# Mutating a nanobody against a Neomicrococcus methyltransferase

The target is methylated-DNA-[protein]-cysteine S-methyltransferase from Neomicrococcus, and the binder is a 118-residue nanobody (VHH). All structures and changes in binding here come from computer prediction, and none has been measured.

Target sequence: MNALMIITEPLFNEPFHMVLDSSDRAVLASGFGSLEELIARMPSAHQQLPQVDEAAEAPERAWIQDYAAGNLEALNRFTVRQSGTEFSQQCWKTLRSIAPGEPLTYSQFAAEAGRPAAVRAAASTCARNLVALVVPCHRVVRTDGSAGNYLFGTELKEKILRFEATNA

Starting design: QVQLVESGGGLVQAGGSLRLSCAASRSIRRFWYMGWYRQAPGKQRELVADILGLRTTNYADSVKGRFTIARDNAKNTAYLQMNSLKPEDTAVYYCNARELGRNSQALWGQGTQVTVSS

A model of the two together, with the target as the first chain:
């Protein structure tokens, strides 16, 4: 990996940033608001790589735009890579299997990730998720249907959940 | 098989009020999303109001301050209180809900007509 390729697109009235591996175009991180804060959460080795704005015609820009237009399956087009324990990897894989408009509770999520008793550990993997939206940790909610915590704030999580319910 | 049944529609003079009800055939405690949509002739269906969980509400700009959405888990019912009705509010109103969990398809009622005369 020689560089971080950066995409920024408007989404939910926020700047949405995506950081791709220059060599294979896997998404390494994504998030709302500050690009600097997003990069700072990545492994230190990645933070030292050159950052290059991606071309305007990159297919990943179009996929973000498709999602914004209501084509919710566009998130499945991305290749994702993030480092973590075997359990974290299973949790992030499980997250990507959650269909939009069909959120799970934290207990259901832990059970589907293979550790039904490890609800707090599963919730922690949501908090450590570097690839917001594309690895859809926003699709895990409390038992009463309330959104719960989100790295980018509960209000944004609610906007995303509502958007997905409306367009699913 | 869960069913949603809307009621409370009808004919009302401009400036009047109606309260729509959406009764579910079973407990709504696992509904993470409940919403009201409307469709006027020749127009696309549009969101009017929705509620996430118990208390997080949202309203279309055209109805803010006039309409109030609520849910009552004890009665397995959601409500849309519609005040200060305008002819532009004339439409069929549909209740929508989604349960938590996999393969929980969206549930729709059959609709209730609201007609606001000038």
């Amino acid at each position: 990996m020689n560089a971080l390729m950066i995409i920024t697109e408007p989404l939910f009235n926020e700047p949405f940033h995506m950081v791709l591996d220059s060599s294979d175009r896997a998404v390494l991180a994504s998030g709302f608001g500050s690009l600097e804060e997003l990069i700072a959460r990545m492994p230190s080795a990645h933070q030292q790589l050159p950052q290059v704005d991606e071309a305007a015609e990159a297919p990943e820009r179009a996929w973000i735009q498709d999602y914004a237009a209501g084509n919710l399956e566009a998130l499945n087009r991305f290749t994702v890579r993030q480092s973590g324990t075997e359990f974290s990897q299973q949790c992030w894989k499980t997250l990507r299997s959650i269909a939009p408009g069909e959120p799970l509770t934290y207990s259901q999520f832990a059970a589907e990730a293979g550790r039904p008793a490890a609800v707090r550990a599963a919730a922690s993997t949501c908090a450590r998720n570097l690839v917001a939206l594309v690895v859809p940790c926003h699709r895990v909610v409390r038992t009463d249907g309330s959104a719960g915590n989100y790295l980018f704030g509960t209000e944004l999580k609610e906007k995303i959940l509502r958007f997905e319910a409306t367009n699913a | 098989q869960v069913q949603l049944v809307e009621s409370g529609g009808g004919l009302v003079q401009a400036g009047g009020s109606l309260r729509l009800s959406c009764a579910a055939s079973r407990s709504i405690r696992r509904f993470w999303y409940m919403g009201w949509y409307r469709q006027a002739p020749g127009k696309q269906r549009e969101l009017v109001a929705d509620i996430l969980g118990l208390r997080t509400t949202n309203y279309a700009d055209s109805v803010k301050g006039r309409f109030t959405i609520a849910r009552d888990n004890a009665k397995n019912t959601a409500y849309l209180q519609m005040n200060s009705l305008k002819p532009e509010d004339t439409a069929v109103y549909y209740c929508n809900a989604r349960e938590l969990g996999r393969n929980s398809q969206a549930l729709w009622g059959q609709g209730t007509q609201v007609t606001v005369s000038s």

Numbering runs sequentially along each chain, without an antibody scheme. In the starting model, W32 of the nanobody's CDR1 loop lies against target G101, P103, L161 and A165, and Y33 also meets that alanine. In CDR2, D50 forms a salt bridge with target R162, L52 and N58 rest against the same arginine, and L52 and T56 touch target E158.

In CDR3, R98 hydrogen-bonds to the backbone of target A165 and A168, while L100 sits on target P103 and T105. The backbones of binder G101 and N103 bond to target P103 and E102, respectively, and binder R102 engages target S97 and E112. This is the first working design, and each new design is compared with the best one so far.

## 1. D50Y

D50Y brings a large predicted loss. The aspartate pairs with the positive charge of target R162, whereas the tyrosine variant cannot be placed reliably on the target. Losing the charge and fitting in a bulky ring may both contribute.

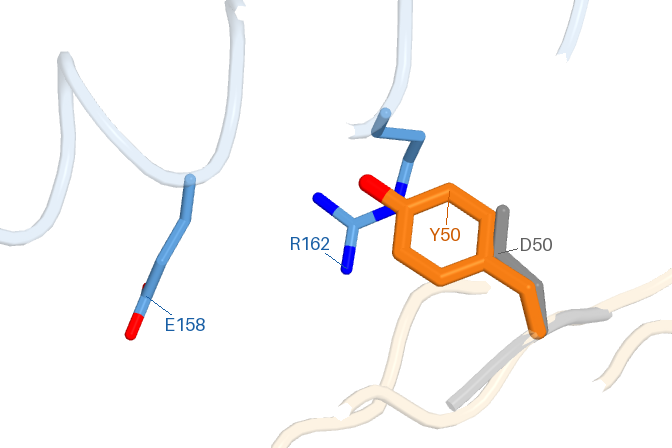
D50Y laid onto the earlier design's pose, with the old side chain in gray, the new one in orange, and target E158 and R162 in blue. Throughout, dashed lines are the polar contacts of just the one model drawn; the discussion ignores those that don't recur across predictions.

## 2. R98N

R98N comes out behind in the prediction. Arginine hydrogen-bonds to the backbone of target A165 and A168, but asparagine only grazes target G101 and A165. Its amide can donate hydrogen bonds too, so the likely problem is reach.

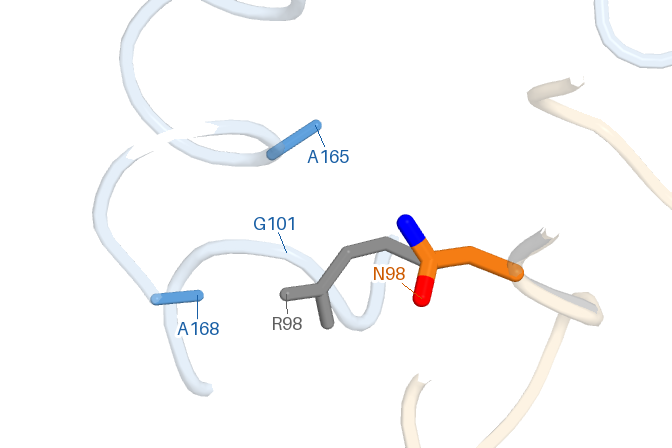
R98N with target G101, A165 and A168.

## 3. R98H+L100I

With R98H+L100I, predicted binding is essentially unchanged. Histidine still lies against target A165 and bonds to its backbone, though the bond to A168 goes. Isoleucine keeps target T105 and trades P103 for L104. The mutations could each be neutral or could offset one another, and the starting design stays in place.

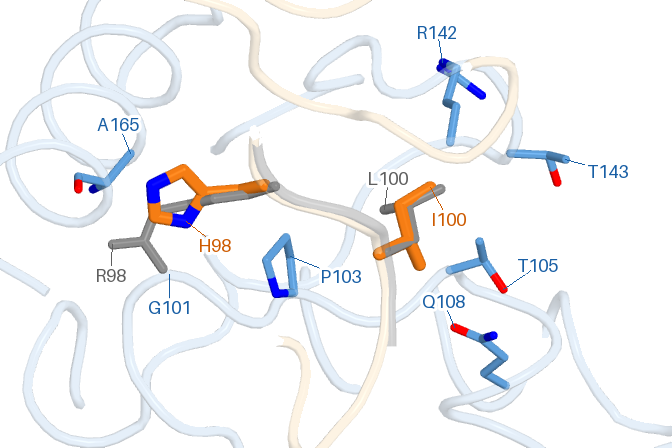
R98H+L100I with target residues including P103, T105 and A165.

## 4. R102Y+S104Y

R102Y+S104Y is a much poorer predicted binder. Binder R102 has a hydrogen bond to target S97 and a salt bridge to E112, while binder S104 hardly meets target E102. With the tyrosines, no dependable binding arrangement emerges. Removing the arginine is the more obvious suspect, but the pair does not isolate it.

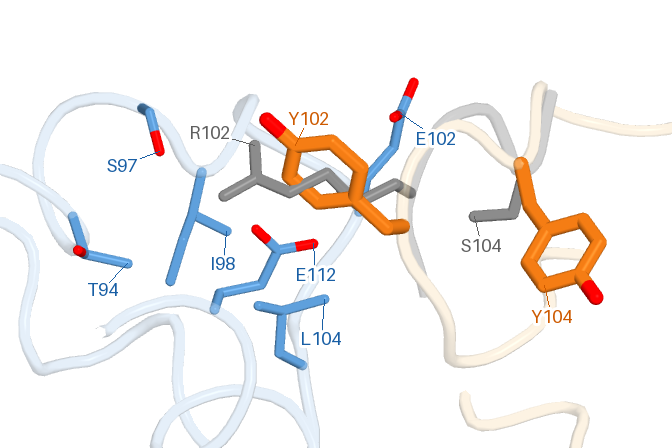
R102Y+S104Y with target residues including S97, E102 and E112.

## 5. L52V

L52V improves predicted binding and becomes the working design. Valine touches target E158 and R162, just as leucine does. Elsewhere, binder T56 gains a hydrogen bond to target E158, binder L100 reaches target V141, and binder R102 meets target L104, although R98 loses its bond to target A168. The shorter side chain may let the surrounding loops settle more favorably.

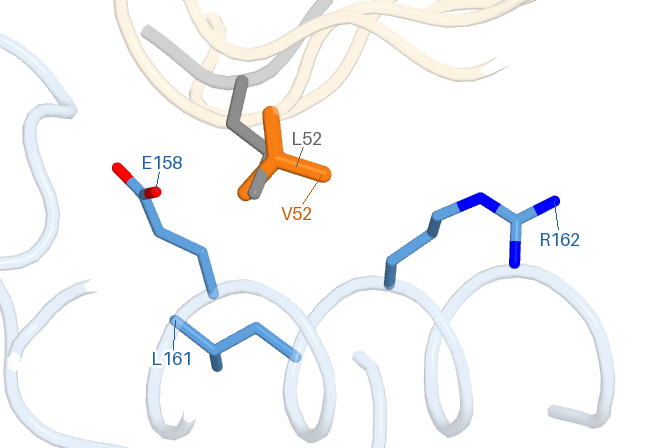
L52V beside target E158, L161 and R162.

## 6. R30T

Predicted binding is sharply reduced by R30T. Both side chains only brush target T143. The backbone of binder T56 gains a hydrogen bond to target R162, and binder R102 leaves target L104. These small shifts do not explain so large a loss.

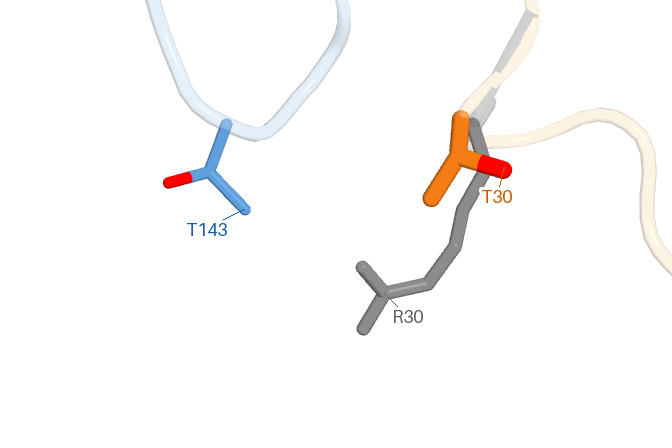
R30T near target T143.

## 7. R98L

R98L falls far behind in the prediction. Leucine still rests on target A165, but its hydrocarbon side chain cannot hydrogen-bond to the backbone there. Packing also lapses between binder L100 and target T105, and between binder R102 and target S97. Nonpolar contact alone appears insufficient at position 98.

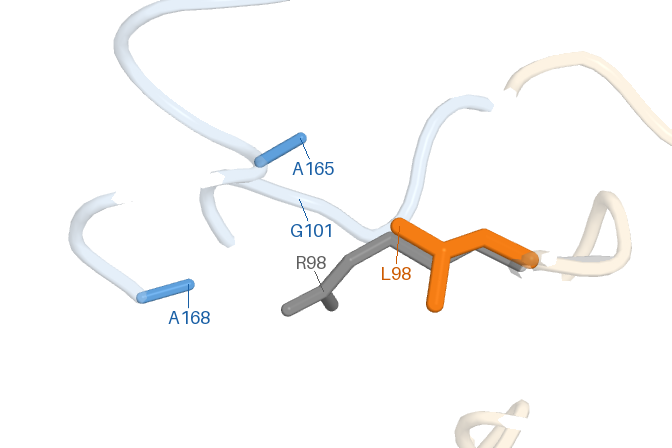
R98L with target G101, A165 and A168.

## 8. L54N+T56R

L54N+T56R gives a large predicted loss. R56 replaces threonine's hydrogen bond to target E158 with salt bridges to E155 and E158, and N54 gives up leucine's faint contact with target D144. Meanwhile, CDR3 loses packing against target S97, T105 and V141. The new charge pairs may come at the expense of fit elsewhere, though either mutation could be responsible.

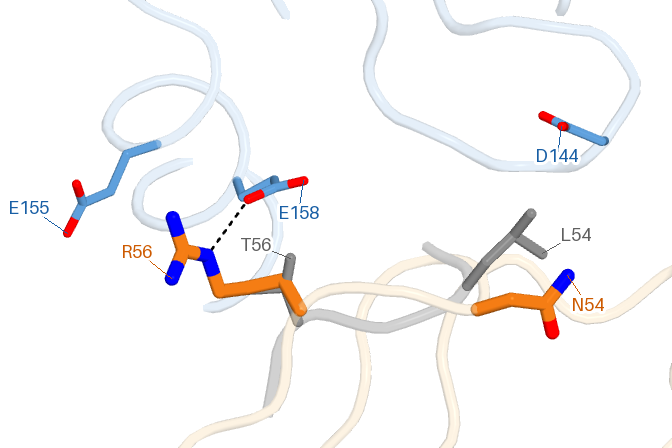
L54N+T56R with target D144, E155 and E158.

## 9. R29A

R29A makes a poorer predicted binder. This CDR1 arginine has no consistent target contact, and alanine only skims target D144. Binder T56 gains a backbone bond to target R162, but CDR3 loses packing on target V141 and S97. The effect is probably indirect, perhaps through loop shape.

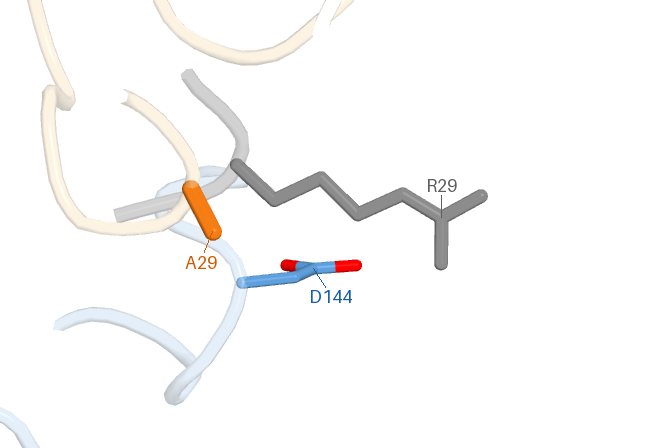
R29A near target D144.

## 10. R30G+L100I

R30G+L100I comes out ahead in the prediction, and both mutations join L52V in the working design. Glycine, like arginine, scarcely meets target T143. Isoleucine shifts from target P103 to L104 while keeping T105 and V141. Binder T56 gains a backbone bond to target R162, and binder R102 leaves target L104. A more flexible CDR1 or a better-fitting branch at position 100 could account for the gain, but neither mutation is tested alone.

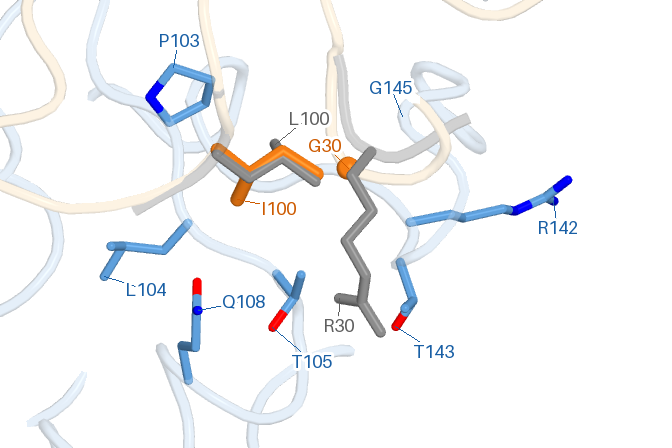
R30G+L100I with target residues including P103, L104, T105 and T143.

## 11. W32L+I100Q

With W32L+I100Q, predicted binding drops steeply. Tryptophan spans target G101, P103, G145, L161 and A165, whereas leucine reaches only A147 and L161. Glutamine keeps target V141 but loses L104 and T105. Binder R98 also lets go of target A165, and new contacts with target T166 and S146 do not compensate. Shrinking the aromatic surface while making position 100 polar plausibly weakens the nonpolar center of the interface.

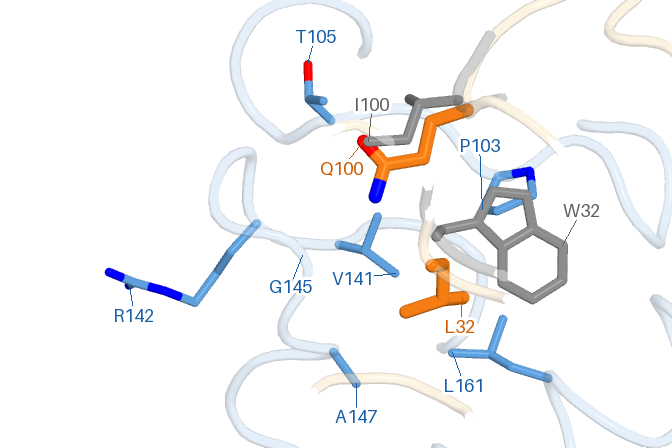
W32L+I100Q with target residues including P103, T105, V141, A147 and L161.

## 12. F31L+I100S

F31L+I100S is a predicted loss. Binder position 31 stays at the fringe, near target G145, while serine retains target L104 but loses T105 and V141. Gains elsewhere, including a backbone bond from binder R29 to target G145, do not make up the difference. Serine may be too small and polar for this patch, although F31L could share the blame.

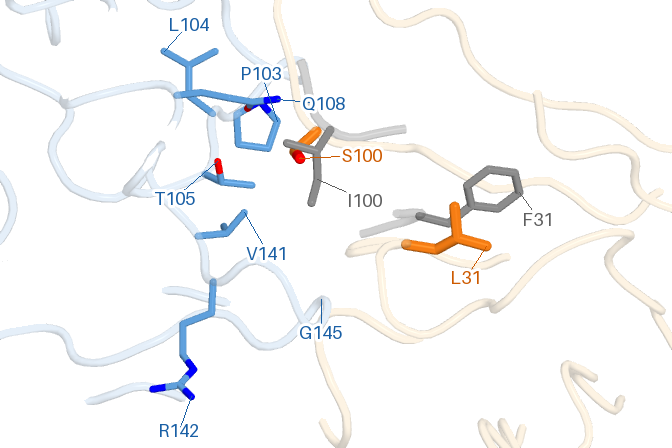
F31L+I100S with target residues including L104, T105, V141 and G145.

## 13. R29H

R29H leaves predicted binding about level and is not kept. Histidine settles against target D144, which arginine only brushes in the working design. Binder I100 picks up target T143, while binder R102 loses packing on target S97, so the changes may cancel.

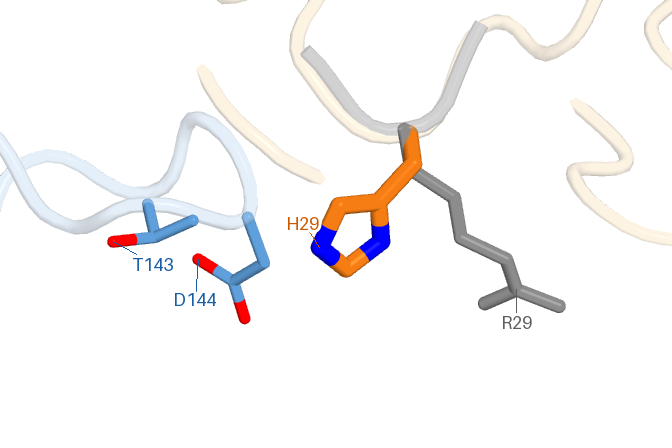
R29H beside target T143 and D144.

## 14. N103G

N103G makes no appreciable difference to the prediction, and the working design keeps asparagine. The hydrogen bond to target E102 survives, although binder R102 loses packing on target S97. That bond comes from the binder's backbone, which probably explains why the side chain is dispensable.

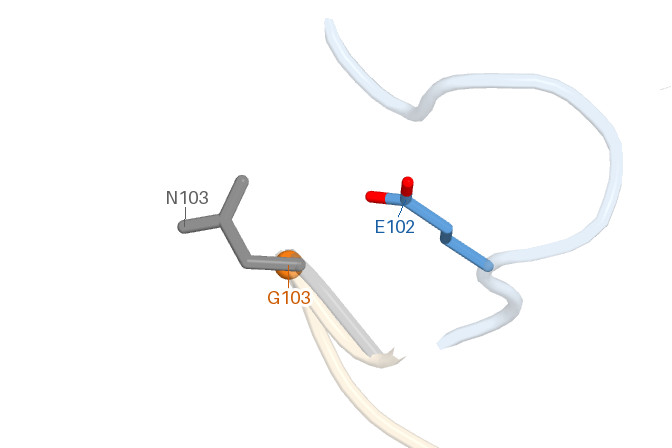
N103G beside target E102.

## 15. G30N

Predicted binding holds steady with G30N, so glycine stays. Either residue makes only glancing contact with target T143. Glycine and asparagine both adopt backbone angles that threonine disfavors, so loop geometry is one possible reading of the results at this position.

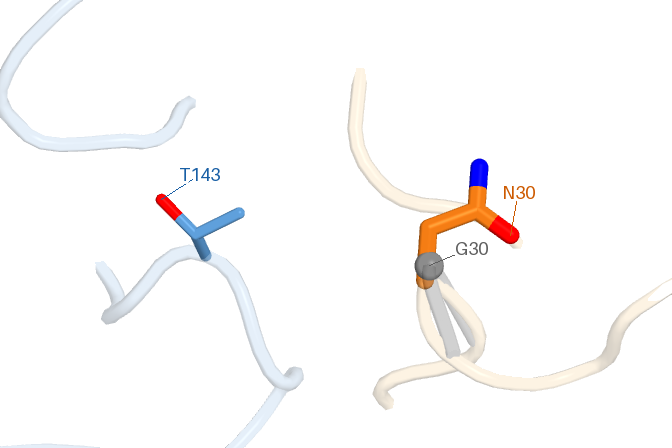
G30N near target T143.

## 16. Y33G+T57N

Y33G+T57N comes out far behind in the prediction. In the working design, Y33 lies against target A165 and T57 lightly touches target R162. The variant has no trustworthy placement. Removing the aromatic ring may cost both packing and support for the loop, but its effect cannot be separated from that of T57N.

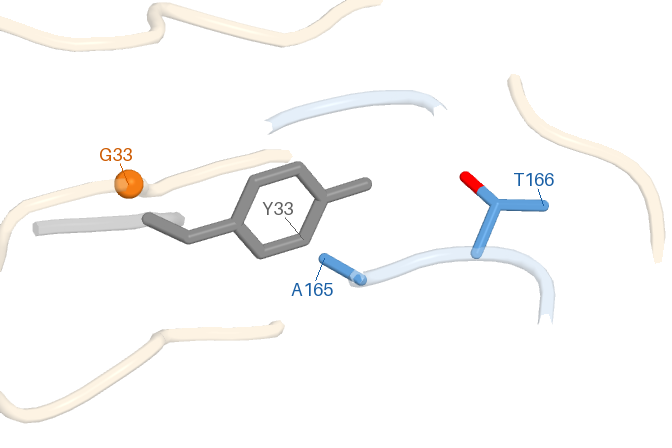
Y33G with target A165 and T166.

## 17. T56S

T56S yields a predicted gain and enters the working design. Serine preserves the packing and hydrogen bond with target E158 and the backbone bond to target R162, and it adds a side-chain hydrogen bond to that arginine. Binder V52 also reaches target L161. Without threonine's methyl group, the hydroxyl may be freer to sit between these oppositely charged target residues.

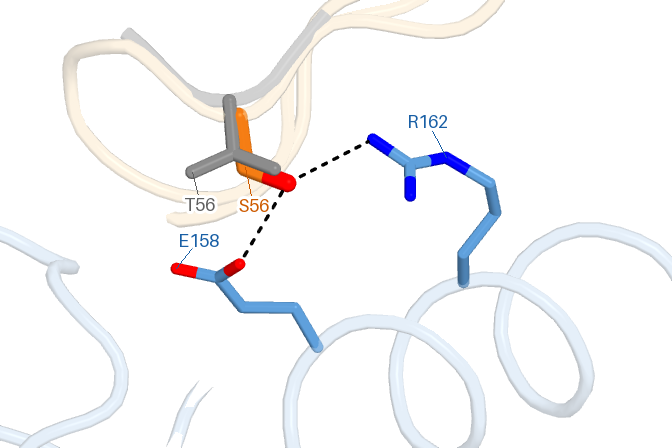
T56S with target E158 and R162.

## 18. R98P

R98P greatly reduces predicted binding. Proline has no lasting target contact, so arginine's packing and hydrogen bond at target A165 disappear. Binder W32 also loses target G145, and binder S56 loses its bond to target E158. Proline offers no hydrogen-bond donor, and its ring may distort the base of CDR3.

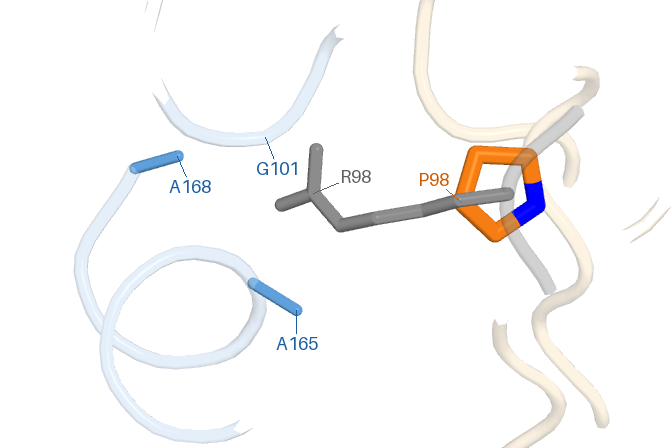
R98P with target G101, A165 and A168.

## The final design

The best design is design 17, which carries R30G+L52V+T56S+L100I. It is a far better predicted binder than the starting design, and its interface is modelled with confidence.

Final sequence: QVQLVESGGGLVQAGGSLRLSCAASRSIRGFWYMGWYRQAPGKQRELVADIVGLRSTNYADSVKGRFTIARDNAKNTAYLQMNSLKPEDTAVYYCNAREIGRNSQALWGQGTQVTVSS

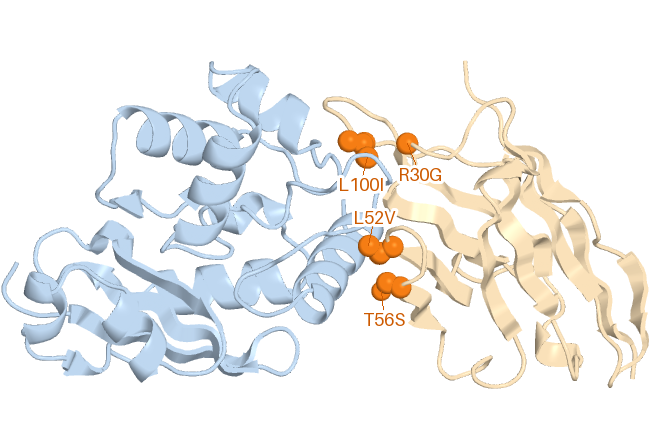
The whole final complex, with the target in pale blue, the binder in pale orange, and side chains that differ from the start as orange spheres.

## What this target wants from a binder

Along the target helix bearing E158 and R162, the predictions favor compact CDR2 side chains: an acidic D50 to pair with the arginine, a small nonpolar V52, and a hydroxyl at S56 that bonds to both charges. L52V and T56S are the only predicted gains traceable to single mutations, and each removes just one carbon. Designs with tyrosine at 50 or arginine at 56, the latter alongside L54N, fare much worse.

At the center, the predictions favor keeping the binder's aromatic W32 and Y33 over target A165 and its surroundings, with a branched nonpolar residue at binder position 100 against target L104, T105 and V141. They also favor a positive R102 facing target S97 and E112. The evidence for these positions comes from paired mutations and is less certain.

Binder position 98 appears to need a donor that reaches the backbone of target A165. Arginine serves, and histidine is tolerated alongside L100I, but asparagine, leucine and proline all bring predicted losses. Binder G101 and N103 bond through their backbones, and position 103 can do without a side chain. Finally, the predictions disfavor alanine at binder position 29 and threonine at 30, so even residues with little target contact cannot be assumed free to change.